Scientist: The target is a DUF5659 domain-containing protein from a marine sediment metagenome, possibly just one domain of it, and the binder is a nanobody.

Target sequence: MYKTSDTALAAFLVTQGFPLDAIDYANPRYEFIFSDGNLDVDKIKEAATNYLIGEARVDPAVYNRVLRKLTKIVRVQGRWEQ

Starting nanobody: QVQLQESGGGLVMTGGSLRLSCAVSGRISDNYYIAWFRQAPGKEREFVSGMALSTGNTYSADSVKDRFTISRDKTKNTVYLQMNSLKPEDTAVYYCAARPIDDLMYYKSVGAYAYWGQGTQVTVSS

Backbone model:
Amino acid sequence: MYKTSDTALAAFLVTQGFPLDAIDYANPRYEFIFSDGNLDVDKIKEAATNYLIGEARVDPAVYNRVLRKLTKIVRVQGRWEQ
Amino acid sequence: QVQLQESGGGLVMTGGSLRLSCAVSGRISDNYYIAWFRQAPGKEREFVSGMALSTGNTYSADSVKDRFTISRDKTKNTVYLQMNSLKPEDTAVYYCAARPIDDLMYYKSVGAYAYWGQGTQVTVSS
Repeated sequence: MYKTSDTALAAFLVTQGFPLDAIDYANPRYEFIFSDGNLDVDKIKEAATNYLIGEARVDPAVYNRVLRKLTKIVRVQGRWEQ
Repeated sequence: QVQLQESGGGLVMTGGSLRLSCAVSGRISDNYYIAWFRQAPGKEREFVSGMALSTGNTYSADSVKDRFTISRDKTKNTVYLQMNSLKPEDTAVYYCAARPIDDLMYYKSVGAYAYWGQGTQVTVSS
């Protein structure tokens, strides 16, 4: 399991193809939850590190759309899972 | 428009292997997820394995993660599901599905996927 409250990082991980499993609104700040059930957690951590050290690469149009959608979802505390 | 066609299903003994193919035709960019779902008789369609085409990142359901591998041949525009150590519980119709990466839907949800193949039957006998 990998968790982050950083919406920009979460959008990057989604754009890299890591599936967002849930958004947890129970804490003082929401958390994006990436399940490690089928995911290689080491790959998620590597991607997050590359983002944080400025070595990430992304299609800027796709990233921007993902970021806008995640930001909107958390503002209305939208449902994620089905 | 994107069209998907599955092949490679069949009858196999317990412990055997099969390789499913999903041929993709039409315009598809690297900004798509491709996933395999399956539906056993009397059950709901369930997520099996998926791949982000841009990065090659893959994820599989816990029940198959040690036995099934999703892969891609970019030159043939084809996604594969290699199924090893097959069990009778794997008996199902297997579907290939596709969605844009920026359609922020739950990846295990059938409703998240815009394009579907017709399915291929896999039967695992004792």

What is the site like?

Colleague: It combines helices and loops. The target offers an exposed stretch from Thr15 to Pro19, a loop carrying Asp36 and Asn38, and a helical face mixing greasy Val62 and Leu70 with positive Arg65 and Lys69. Numbering runs sequentially along each chain, without an antibody scheme. All structures and binding outcomes here are computational estimates, and none has been measured.

Scientist: The first trial changes the binder's CDR3: isoleucine 101 to tyrosine and tyrosine 106 to phenylalanine. What happens?

Colleague: Computed binding goes down sharply. Ile101 originally rests on target Thr15, and Tyr106 on target Asp21, Glu81 and Gln82. The variant has no reliable pose, so crowding by the new ring or loss of the old hydroxyl are only guesses. The starting design remains the running best.

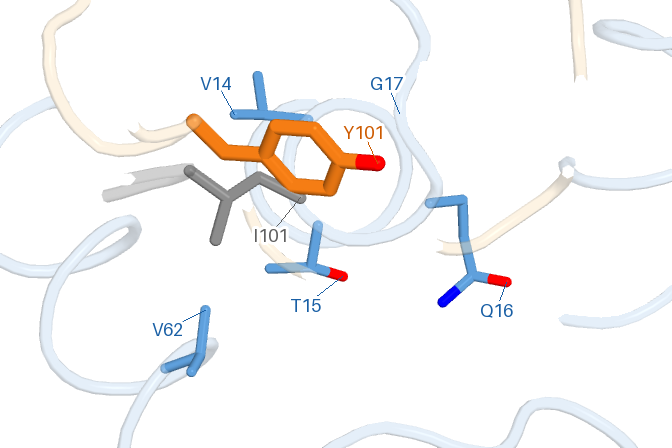
Isoleucine 101 to tyrosine near target Thr15, Gly17 and Val62, with the old side chain gray, the new one orange and target residues blue. Here and below, any dashes link polar atoms that lie close in one sampled model; the description keeps to bonds found in a majority of the models.

Scientist: What about asparagine 31 to tyrosine, in CDR1?

Colleague: Predicted binding is improved, and this becomes the running best. Asn31 touches only target Val62, whereas the tyrosine also lies against target Val58 and Asp59 and hydrogen-bonds to the latter's backbone. A long aromatic with a polar tip seems to suit this partly greasy patch. Contacts shift in CDR2 too, where binder Asn57 leaves target Gln16 and Phe18 to bond with Lys43.

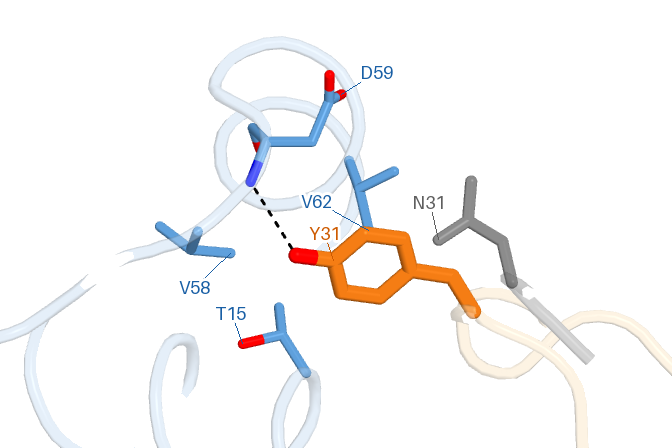
Asparagine 31 to tyrosine, with target Thr15, Val58, Asp59 and Val62.

Scientist: Back in CDR3, how do isoleucine 101 to valine and aspartate 102 to glutamate fare?

Colleague: The pair outperforms the running best in silico and is carried forward. Asp102 already forms a salt bridge with target Arg65 and a backbone hydrogen bond with Lys69. Glutamate keeps these and, presumably through its extra reach, also pairs with the charge of Lys69. Position 101 moves from target Gly17 to Thr15, which binder Tyr31 now touches too. Either substitution could be responsible.

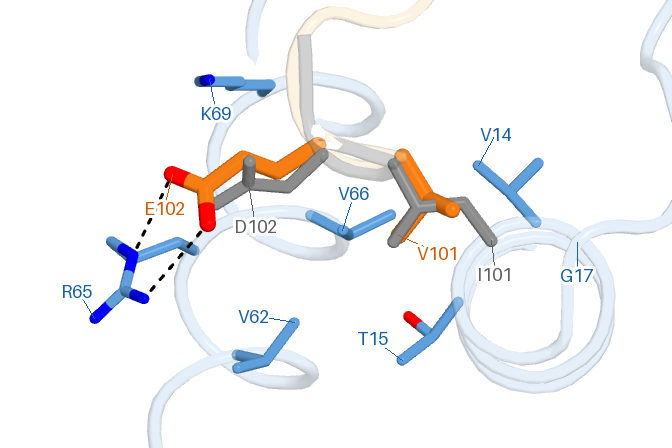
Isoleucine 101 to valine and aspartate 102 to glutamate, with target Thr15, Gly17, Arg65 and Lys69.

Scientist: And serine 54 to asparagine with tyrosine 59 to valine, in CDR2?

Colleague: That is a predicted loss, so neither stays. Position 54 trades a hydrogen bond to the backbone of target Gln16 for one to that of Thr15. Binder Tyr59 spans target Pro19 and Asn38, but valine reaches only Asn38. Aromatic rings stack well on proline, so losing that contact may be the cost.

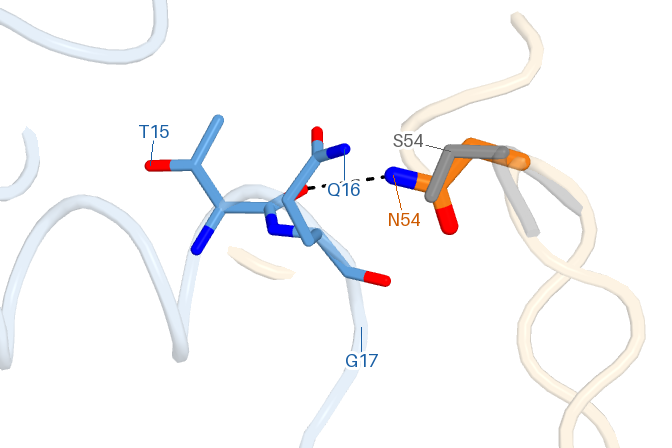
Serine 54 to asparagine, with target Thr15, Gln16 and Gly17.

Scientist: Suppose CDR3 takes aspartate 103 to glutamine and tyrosine 107 to asparagine.

Colleague: The result is a poorer predicted binder. Tyr107 lies on target Pro19 and Asp36 and hydrogen-bonds to Asp36 and Asn38, while the shorter asparagine keeps only Pro19. Asp103 just grazes target Lys69, and glutamine finds no lasting partner. Binder Glu102 also loses its salt bridge to Lys69, so both regions may suffer.

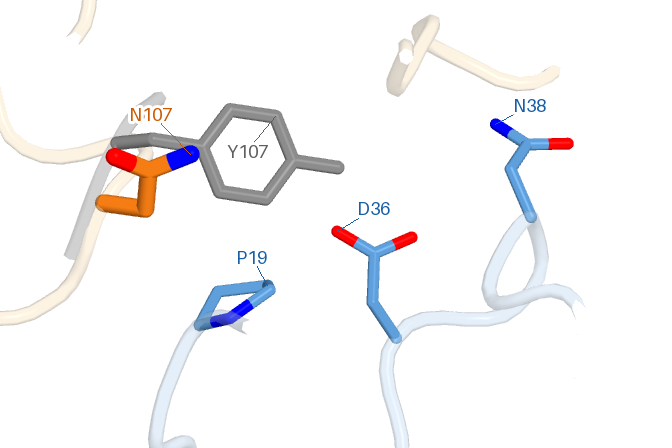
Tyrosine 107 to asparagine, with target Pro19, Asp36 and Asn38.

Scientist: What comes of serine 54 to isoleucine and asparagine 57 to leucine, in CDR2?

Colleague: Computed binding goes up, giving a new running best. Both positions exchange hydrogen bonding for packing: Ile54 rests on target Gln16, and Leu57 on target Phe18 and Lys43. Leucine plausibly suits the ring and the lysine's hydrocarbon stem. Binder Thr55, Tyr59 and Leu104 also gain hydrogen bonds to target Gln16, Gly17 and Trp80 respectively, so the benefit may be spread widely.

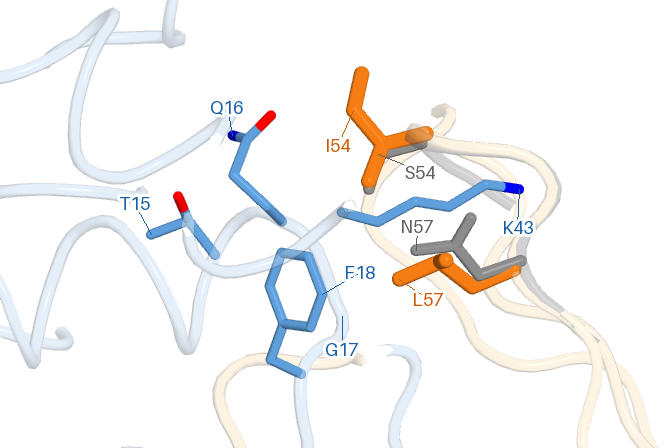
Serine 54 to isoleucine and asparagine 57 to leucine, with target Gln16, Phe18 and Lys43.

Scientist: How does the binder do with tyrosine 59 to aspartate?

Colleague: It underperforms in silico. The tyrosine packs against target Pro19 and Asn38 and bonds to the backbone of Gly17. Aspartate hydrogen-bonds to Asn38 but gives up the other partners and puts negative charge near target Asp36. A new salt bridge from binder Lys108 to Asp36 apparently cannot compensate.

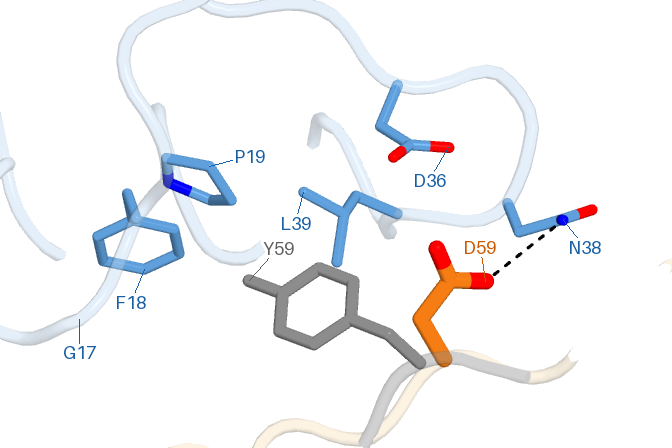
Tyrosine 59 to aspartate, with target Gly17, Pro19, Asp36 and Asn38.

Scientist: And leucine 104 to methionine, in CDR3?

Colleague: Predicted binding is essentially unchanged, and leucine stays. Both side chains nestle against target Val14, Leu70 and Trp80. Methionine adds contact with target Lys69 but lacks the backbone hydrogen bond to Trp80. This greasy patch seems to accept either similarly sized hydrophobic residue.

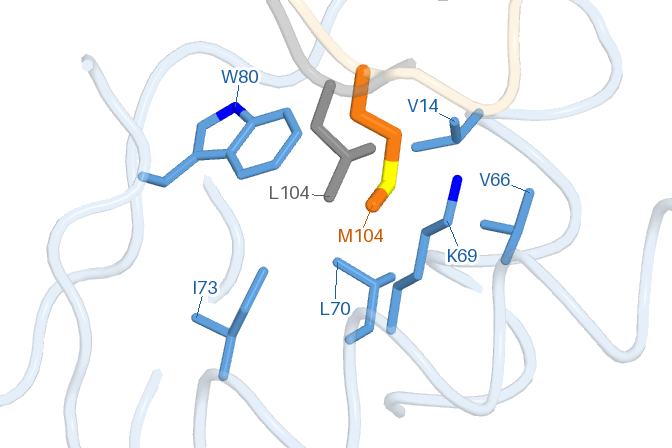
Leucine 104 to methionine, with target Val14, Lys69, Leu70 and Trp80.

Scientist: What about leucine 57 to glutamate with tyrosine 59 to methionine?

Colleague: Computed binding goes down. Glutamate touches target Phe18 and Lys43, as leucine does, without gaining a salt bridge. Methionine only brushes target Asp36 and Asn38, lacking the tyrosine's hold on Gly17 and Pro19. The missing ring and the unpaired charge could each contribute.

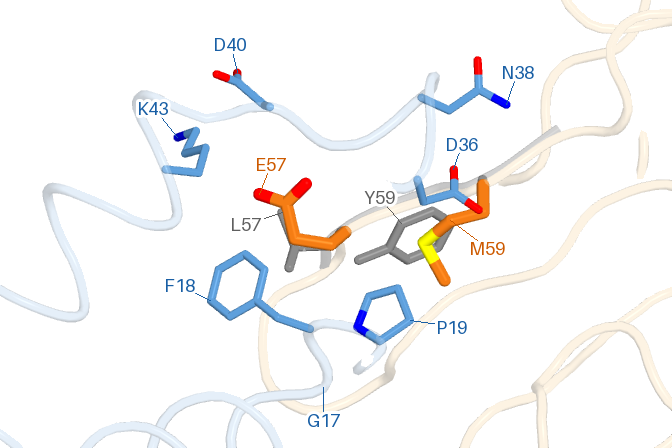
Leucine 57 to glutamate and tyrosine 59 to methionine, with target Phe18, Pro19, Asn38 and Lys43.

Scientist: Next is tyrosine 31 to phenylalanine, with alanine 52 to threonine in CDR2.

Colleague: Predicted binding is greatly reduced. Phenylalanine keeps target Thr15, Asp59 and Val62 but loses Val58 and, having no hydroxyl, the bond to the Asp59 backbone. Threonine sits on target Gly17 as alanine does, though its branch may be awkward so close to the backbone. This trial cannot separate the two effects.

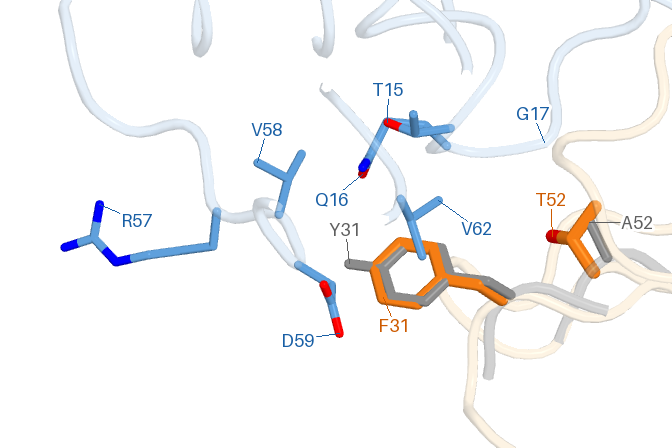
Tyrosine 31 to phenylalanine and alanine 52 to threonine, with target Gly17, Val58, Asp59 and Val62.

Scientist: How about tyrosine 31 to lysine and leucine 57 to aspartate?

Colleague: They bring a large predicted loss. Salt bridges do form, from binder Lys31 to target Asp59 and from binder Asp57 to target Lys43. But the old packing on target Thr15, Val58 and Phe18 goes, as do hydrogen bonds to the backbone of target Gln16, Gly17 and Asp59. Surface charge pairs compete with water and probably repay little of that.

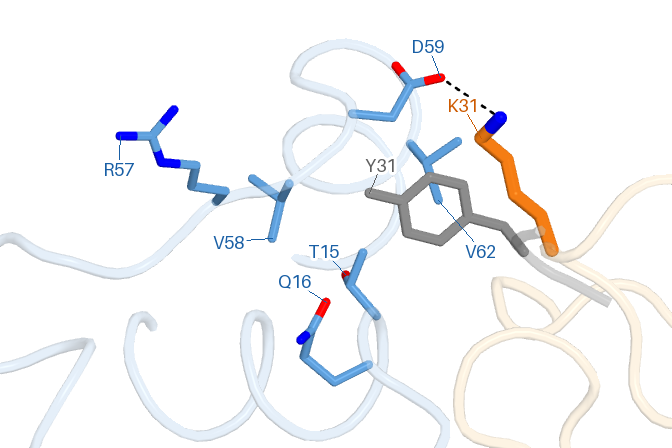
Tyrosine 31 to lysine, with target Thr15, Val58, Asp59 and Val62.

Scientist: And threonine 55 to glycine with tyrosine 59 to arginine, both in CDR2?

Colleague: That variant underperforms badly in silico. Thr55 packs against target Gln16 and bonds to its backbone, while glycine makes no consistent contact. Arginine keeps target Pro19 and forms a salt bridge with Asp36, but loses Gly17 and Asn38. Binder Ser60 and Leu104 also lose hydrogen bonds, suggesting a wider loosening.

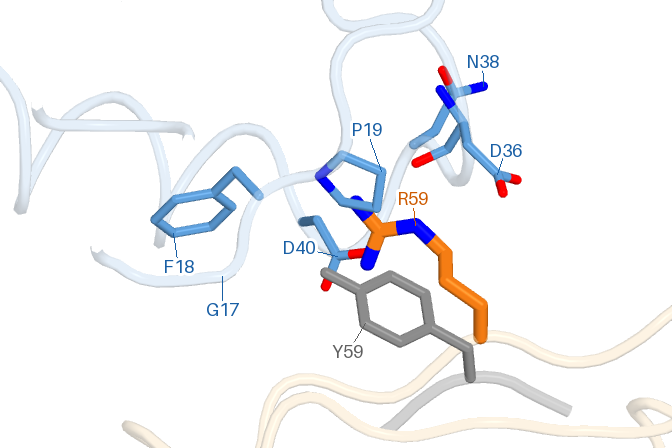
Tyrosine 59 to arginine, with target Gly17, Pro19, Asp36 and Asn38.

Scientist: In CDR1, what do tyrosine 31 to aspartate and tyrosine 33 to isoleucine do?

Colleague: Computed binding drops steeply. Of Tyr31's target partners, aspartate retains only Val62. Tyr33 lies on target Gly17 and hydrogen-bonds to its backbone, whereas isoleucine hardly reaches it. Glycine leaves the backbone exposed, which probably suits a flat ring with a hydroxyl.

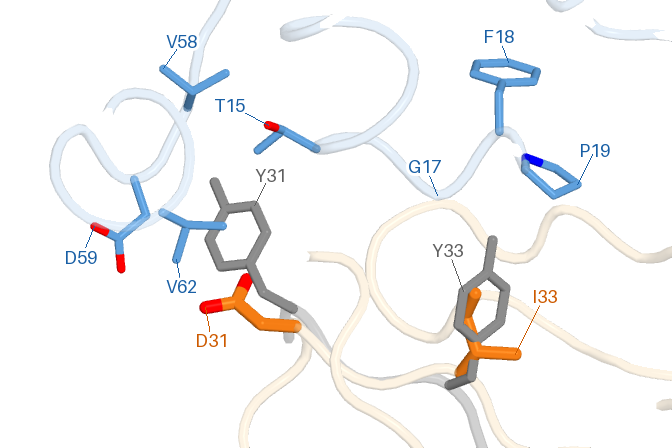
Tyrosine 31 to aspartate and tyrosine 33 to isoleucine, with target Gly17, Val58, Asp59 and Val62.

Scientist: What if tyrosine 33 to isoleucine comes with leucine 57 to asparagine?

Colleague: Predicted binding is reduced. Isoleucine only skims target Gly17 and Pro19, again without the hydrogen bond, and asparagine keeps target Phe18 but loses Lys43. The drop is smaller than in the previous trial, which hints that replacing binder Tyr31 costs more than replacing Leu57.

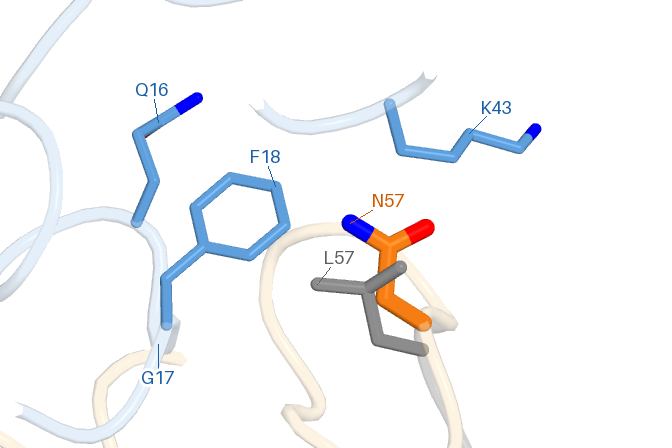
Leucine 57 to asparagine, with target Gln16, Gly17, Phe18 and Lys43.

Scientist: And alanine 52 to aspartate with tyrosine 59 to leucine?

Colleague: This is a far poorer predicted binder. Both original residues contact target Gly17, but the variant has no dependable pose from which to read new contacts. Aspartate might bury a charge against the target backbone, and leucine cannot supply tyrosine's hydroxyl, though these remain conjectures.

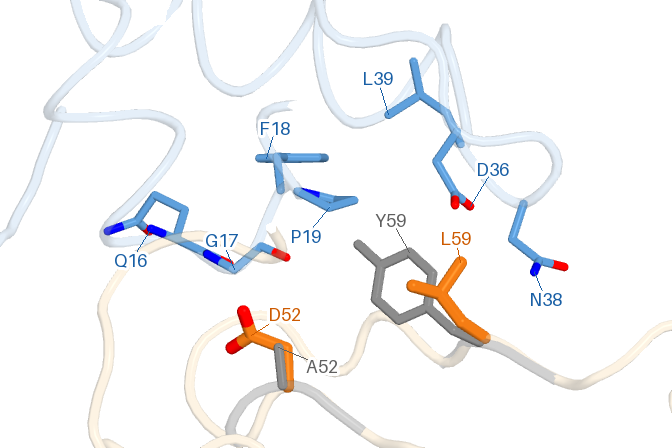
Alanine 52 to aspartate and tyrosine 59 to leucine, laid onto the earlier design's pose, with target Gly17, Pro19 and Asn38.

Scientist: What about tyrosine 31 to arginine on its own?

Colleague: Computed binding goes down a long way. Arginine touches only target Val62, giving up Thr15, Val58 and Asp59, and binder Glu102 loses its packing on target Arg65 and its salt bridge to Lys69. With just one substitution, this points directly to Tyr31 as an anchor.

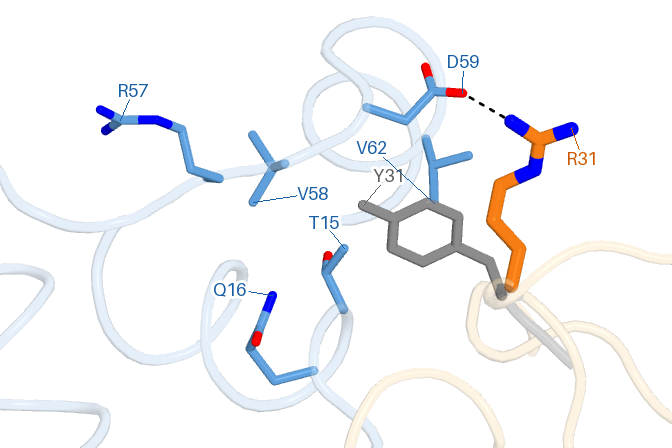
Tyrosine 31 to arginine, with target Thr15, Val58, Asp59 and Val62.

Scientist: Which design comes out best overall?

Colleague: The one from the sixth trial, carrying asparagine 31 to tyrosine, serine 54 to isoleucine, asparagine 57 to leucine, isoleucine 101 to valine and aspartate 102 to glutamate. It is a far better predicted binder than the start, with a confidently modelled interface.

Final nanobody: QVQLQESGGGLVMTGGSLRLSCAVSGRISDYYYIAWFRQAPGKEREFVSGMALITGLTYSADSVKDRFTISRDKTKNTVYLQMNSLKPEDTAVYYCAARPVEDLMYYKSVGAYAYWGQGTQVTVSS

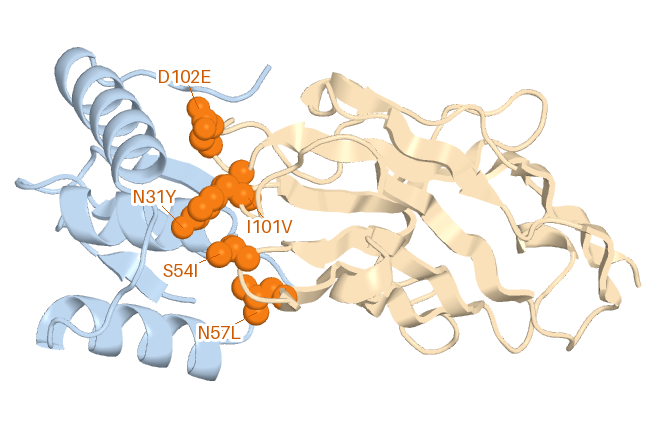
The whole final complex, with the target pale blue, the binder pale orange and side chains that differ from the start as orange spheres.

Scientist: So what does this target want from a binder?

Colleague: The predictions favor tyrosines that both pack and hydrogen-bond: binder Tyr31 at target Val58, Asp59 and Val62, binder Tyr33 and Tyr59 at the backbone of target Gly17, and binder Tyr107 across target Pro19, Asp36 and Asn38. Positions 31 and 59 have the clearest support, since each is also changed alone.

Paired substitutions suggest small Ala52 against target Gly17, Thr55 bonding to target Gln16, hydrophobic Ile54 and Leu57 over target Gln16 and Phe18, and compact Val101 at target Thr15. They also favor acidic Glu102 and Asp103 facing the target's Arg65 and Lys69 patch. Binder position 104 takes leucine or methionine against target Val14, Leu70 and Trp80.

The predictions argue against shortening those tyrosines, adding bulk at binder position 52 or 101, placing an acid at binder position 59 beside target Asp36, and giving up packing and backbone hydrogen bonds for a new salt bridge.